Researcher: The target is a bacterial cysteine-rich CPCC domain-containing protein: MSGARCPCCGFRTLGERGAFEICPVCFWQDDGQDESDLESVRGGPNGELSLLQARLNFTAFGACAKRLVPHVRRPLDDER

The starting nanobody, numbered sequentially along its chain, is: QVQLQESGGGLVQPGSSLRLSCAASGFTSSDYLMHWVRQAPGKGPEWVSSISASGGKTNYATSVKGRFSISRDNPSKTLYLQMNSLRPEDSAVYYCARESFPDIYGYPGPIAYRGQGTQVTVSS

The two are predicted to dock like this:
């Protein structure tokens, strides 16, 4: 159980926003991006992904990036 | 077990340079892309730089580009960050960090491990 929603997949998987926590459902590493910089590519642990592209990827194949698909899991009931 | 030990921090004046080192053990360091991350008091962590497993590709946050230089020496399992033209806003604990997975693709991925950090303080 956590207090914050992942900005990529929307599930409650983060303890707090902007703390570099890895979402176990989509594997976005939360660098603090949100609606105000949705299209920005910051580099770092999310590489060339913007948050917008990560959301599209999650919708398409269940993770923020294709290579991370084997590592994700489905959300728990209390993360919905 | 993965171990990362940062060193080389200190108290310096603005405009000074410092070279940070990170000694890696407990894994095949030459298989992994490595990062530097920093965290100032009361703020969230900030990615600073990354270097591919081979050392051939480097990336930098906009705030440090042109001033900082990342490098690695794979035989000695050591990662470096050369920090030039330091500013007060560079003050932070600096961590070296390893990616979660081996570097097959040569570009950054999720960070899973970091060391204890080394303090850098830039003040006049």
């Amino acid at each position: 159980m956590s207090g914050a929603r992942c900005p990529c997949c929307g599930f409650r998987t983060l303890g707090e926003r902007g703390a570099f926590e890895i979402c176990p459902v989509c594997f976005w590493q939360d660098d603090g991006q949100d609606e105000s910089d949705l299209e920005s590519v910051r580099g770092g642990p999310n590489g060339e992904l913007s948050l917008l592209q990560a959301r599209l990827n999650f919708t398409a194949f269940g993770a923020c990036a294709k290579r991370l698909v084997p590592h994700v899991r489905r959300p728990l009931d209390d993360e919905r | 077990q993965v171990q990362l030990q940062e060193s080389g921090g200190g108290l310096v004046q603005p405009g000074s340079s410092l070279r940070l080192s990170c000694a890696a053990s407990g894994f095949t360091s030459s298989d992994y892309l490595m990062h530097w991350v920093r965290q100032a008091p009361g703020k969230g962590p900030e990615w600073v730089s990354s270097i591919s497993a081979s050392g051939g590709k480097t990336n930098y946050a906009t705030s440090v580009k042109g001033r900082f230089s990342i490098s690695r020496d794979n035989p000695s399992k050591t990662l470096y960050l050369q920090m030039n033209s330091l500013r007060p806003e560079d003050s932070a604990v600096y961590y070296c960090a390893r990616e979660s997975f081996p570097d097959i693709y040569g570009y950054p991925g999720p960070i899973a491990y970091r060391g204890q950090g080394t303090q850098v303080t830039v003040s006049s």

Modeller: Every structure and binding change here is a computed prediction, not a measurement.

Researcher: What does G109->D, in the binder's CDR3 loop, do to the predicted strength of the complex?

Modeller: Weakens it greatly. G109 only grazes target P45 and R67, and with aspartate there is no reliable pose. An acid near arginine looks attractive, but the loop may need glycine's small size or backbone freedom. The starting design remains the incumbent.

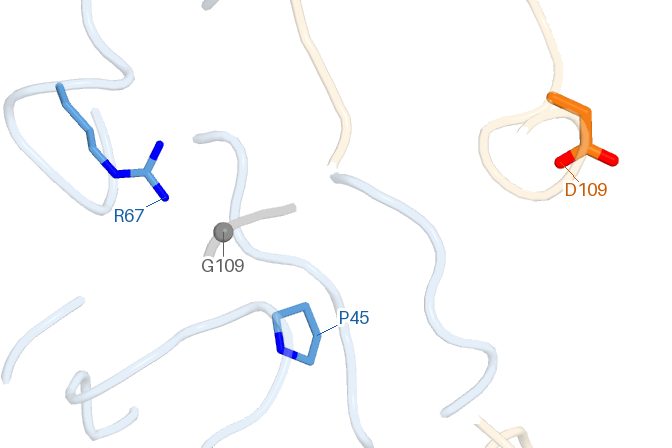
G109->D overlaid on the earlier pose near target P45 and R67, with the old residue gray, the new one orange and the target's residues blue. Here and below, any dashes link polar atoms that lie close in one sampled model; the text counts only contacts that most of the models share.

Researcher: Is predicted binding stronger or weaker with Y107->L, also in CDR3?

Modeller: Stronger, and this variant becomes the incumbent. Both the aromatic tyrosine and the smaller leucine just brush target R67, so the contacts don't explain the gain.

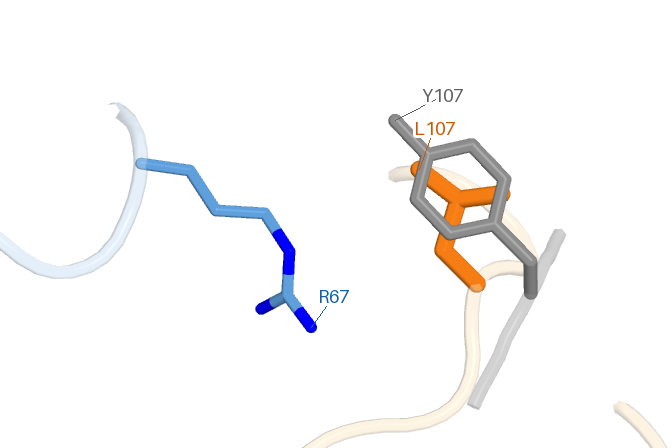
Y107->L beside target R67.

Researcher: What's the modelled effect of G109->A on binding?

Modeller: Negative, strongly so. The glycine lies at the edge of target Q29, P45 and R67, and adding just a methyl group leaves the binder's placement uncertain. That suggests a problem of space or backbone shape more than charge.

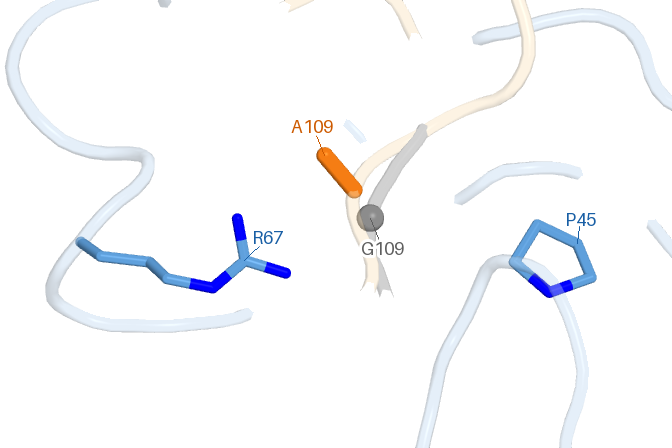
G109->A near target P45 and R67.

Researcher: What is P110->L, next along the loop, expected to do to the complex?

Modeller: Weaken it severely. P110 rests against a hydrophobic patch formed by target I22, F27 and L68, whereas the leucine variant has no dependable pose. Leucine is hydrophobic too, so proline's compact ring or rigid backbone probably matters.

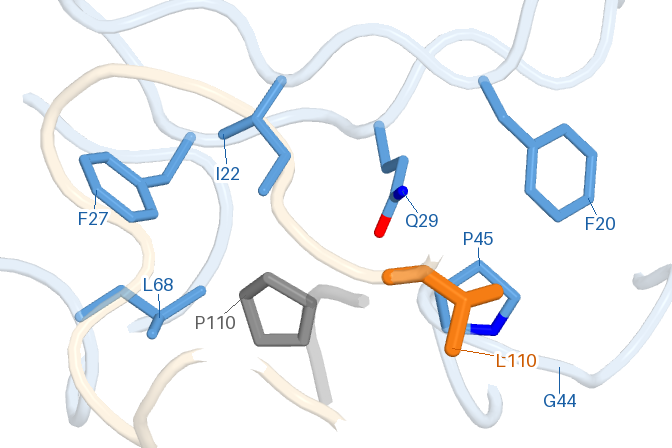
P110->L overlaid on the earlier pose, among target residues including I22, F27 and L68.

Researcher: Stronger or weaker for I111->R, further along CDR3?

Modeller: Much weaker, in the prediction. I111 lies against target F20 and P45, and its backbone hydrogen-bonds to target Q29. Arginine yields no convincing complex, plausibly because it brings a long, charged side chain to a nonpolar surface.

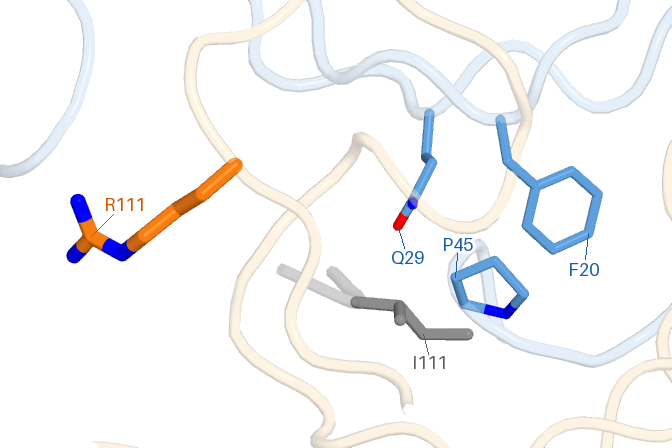
I111->R overlaid on the earlier pose, with target F20, Q29 and P45.

Researcher: What's the predicted effect of G109->H on binding?

Modeller: Very negative. Glycine's glancing contacts with target Q29, P45 and R67 give way to an uncertain pose. Acidic, small and now aromatic replacements all fare badly, suggesting that this position has little tolerance for any side chain.

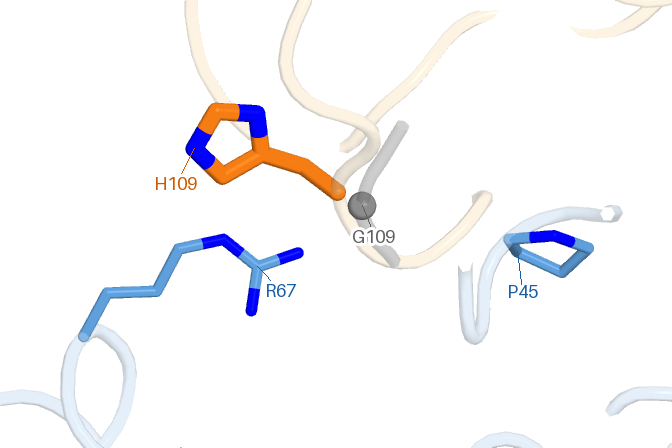
G109->H near target P45 and R67.

Researcher: What does F101->D, early in CDR3, do to the modelled strength of the complex?

Modeller: Weakens it sharply. The phenylalanine ring nestles against target F27, L68 and H71, while the aspartate variant cannot be placed reliably. A short, charged group is presumably a poor substitute for that broad nonpolar face.

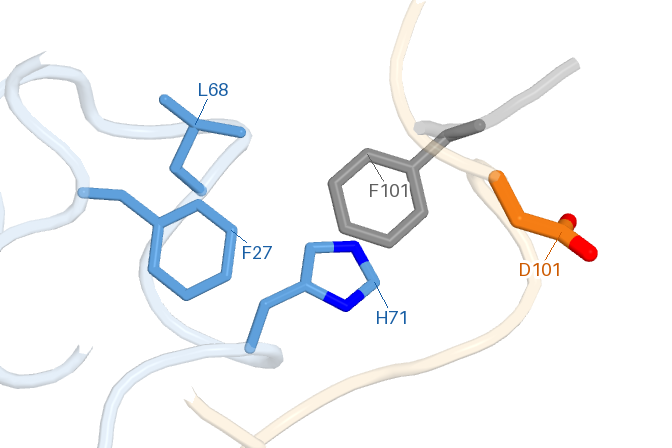
F101->D overlaid on the earlier pose, with target F27, L68 and H71.

Researcher: Is computed binding stronger or weaker with Y105->D, in the middle of CDR3?

Modeller: Much stronger. Tyrosine leans against target R67, whereas aspartate forms a salt bridge with it, the likely source of the gain. Two contacts drop out elsewhere: binder W47 with target F20, and binder F101 with target L68. Even so, the incumbent is now Y105->D/Y107->L.

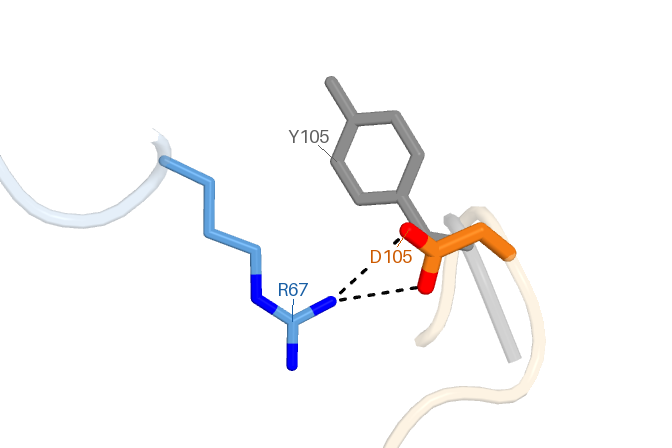
Y105->D beside target R67.

Researcher: How is L107->E expected to affect binding?

Modeller: Neutrally, so leucine stays. In the incumbent, the L107 backbone hydrogen-bonds to target R67, while glutamate only skims that residue. Simply putting another acid near the arginine seems to add nothing.

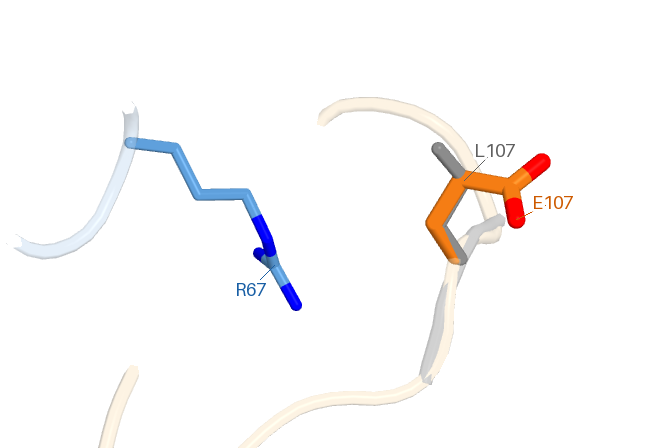
L107->E beside target R67.

Researcher: What does P110->E do to the predicted complex?

Modeller: Weakens it greatly. Proline's seat on target I22, F27 and L68 is replaced by no trustworthy pose. Charge probably suits this patch poorly, but leucine's similar result points to loss of the proline ring as a shared cause.

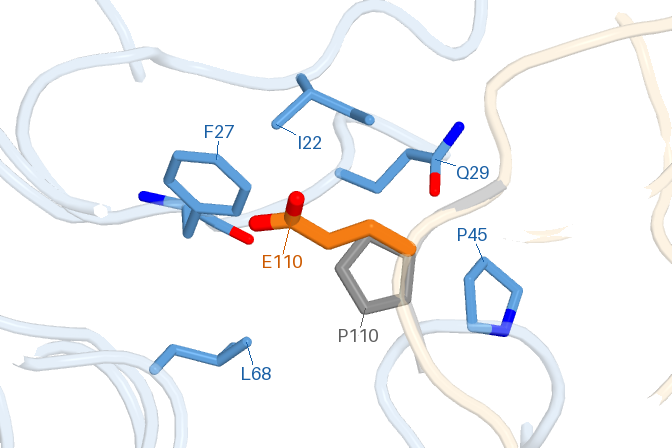
P110->E overlaid on the earlier pose, with target I22, F27, Q29, P45 and L68.

Researcher: Stronger or weaker for S100->L, near the start of CDR3?

Modeller: Stronger, as modelled. The small, polar serine scarcely reaches target I22, whereas leucine settles against target F27, probably extending the hydrophobic contact made by binder F101 and P110. The edit joins the incumbent.

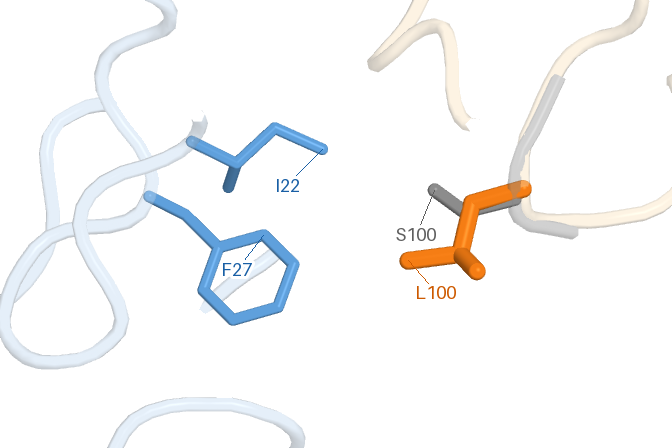
S100->L with target I22 and F27.

Researcher: What's the computed effect on binding of P108->Y, also in CDR3?

Modeller: Negative. The P108 backbone hydrogen-bonds to target R67. Tyrosine loses that bond and lies against target G47 instead, so the bulky ring may shift the loop in a way its new contact doesn't repay.

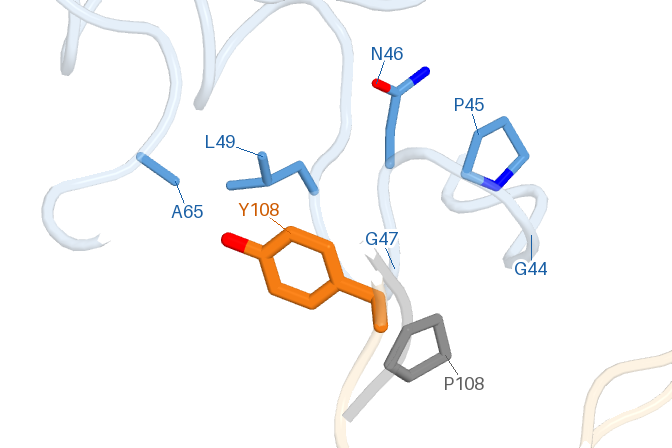
P108->Y among target residues including P45, G47 and A65.

Researcher: And what does P108->A do to the predicted strength of the complex?

Modeller: Nothing notable, and the incumbent keeps proline. Alanine preserves the backbone hydrogen bond to target R67, which suggests that the bond matters more here than the ring.

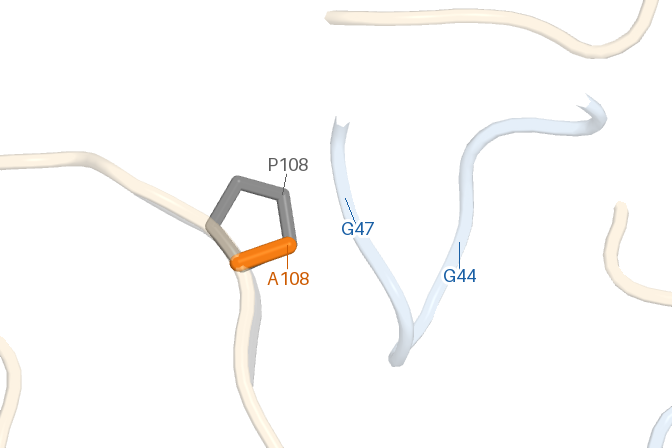
P108->A near target G44 and G47.

Researcher: Is the I111->L variant expected to bind more strongly or more weakly?

Modeller: More weakly. Leucine keeps isoleucine's contacts with target F20 and P45 and the backbone bond to target Q29, so these don't account for the drop. Isoleucine's branching close to the backbone may simply fit better.

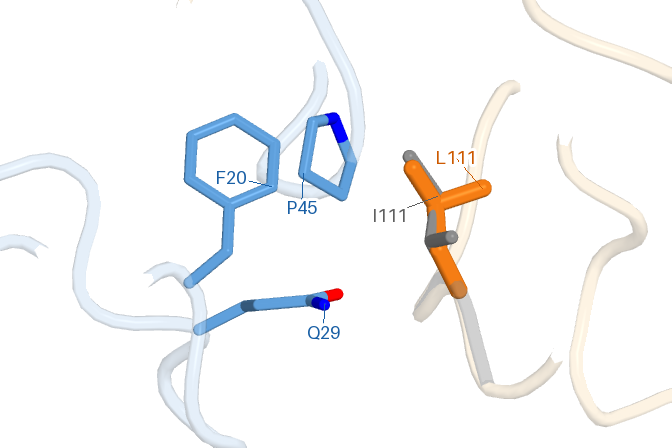
I111->L with target F20, Q29 and P45.

Researcher: What's the modelled effect on binding of D31->N, in CDR1?

Modeller: Neutral. Neither aspartate nor asparagine makes a consistent contact with the target, which may be why removing the charge matters little. The incumbent is unchanged.

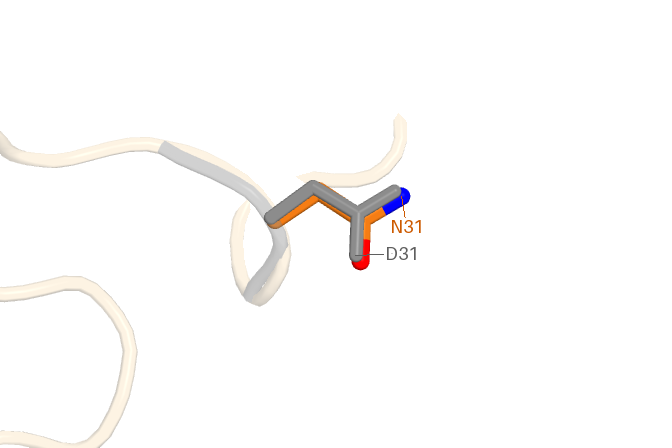
D31->N, with no target residue close enough to draw.

Researcher: What does I111->E do to the complex?

Modeller: Weakens it drastically, in the prediction. Where isoleucine engages target F20, P45 and Q29, glutamate leaves no credible pose. Both charges fare worse here than leucine, consistent with a need for a nonpolar side chain.

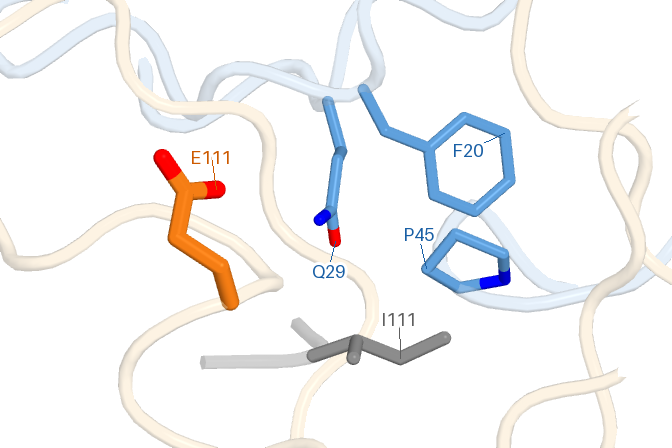
I111->E overlaid on the earlier pose, with target F20, Q29 and P45.

Researcher: Which variant is best overall?

Modeller: S100->L/Y105->D/Y107->L, which has a confidently modelled interface and far better predicted binding than the start. Its sequence is: QVQLQESGGGLVQPGSSLRLSCAASGFTSSDYLMHWVRQAPGKGPEWVSSISASGGKTNYATSVKGRFSISRDNPSKTLYLQMNSLRPEDSAVYYCARELFPDIDGLPGPIAYRGQGTQVTVSS

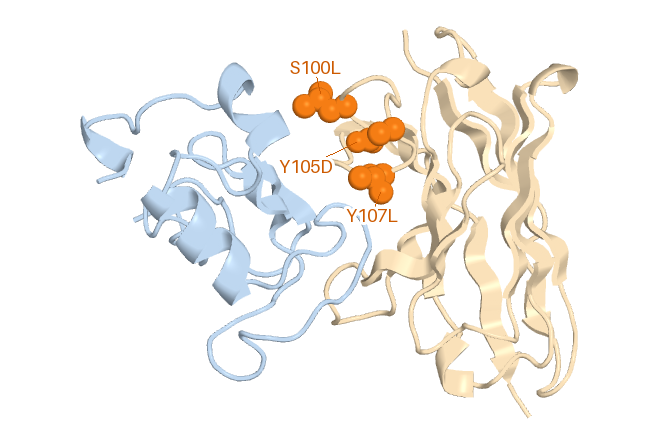
The final complex, with the target pale blue, the binder pale orange and the side chains from S100->L/Y105->D/Y107->L as orange spheres.

Researcher: What does this target want from a binder?

Modeller: The predictions favor a CDR3 that fits closely over the target's hydrophobic surface. Binder L100, F101 and P110 gather around target F27, and I111 covers target F20 and P45. Binder framework residues V37, P45 and W47 also meet target F20 in the final model, though no variant tests them.

On the polar side, the favored design has backbone hydrogen bonds from binder 111 to target Q29 and from binder 108 to target R67, with proline or alanine serving at 108. Aspartate is much preferred to tyrosine at binder 105, although its salt bridge to target R67 is not among the final model's main contacts, so that explanation is tentative. At binder 107, leucine beats tyrosine, and glutamate does about as well as leucine.

The predictions argue against replacing binder G109 or P110, putting an acid at 101 or a bulky ring at 108, and exchanging I111 for a charged residue or even for leucine.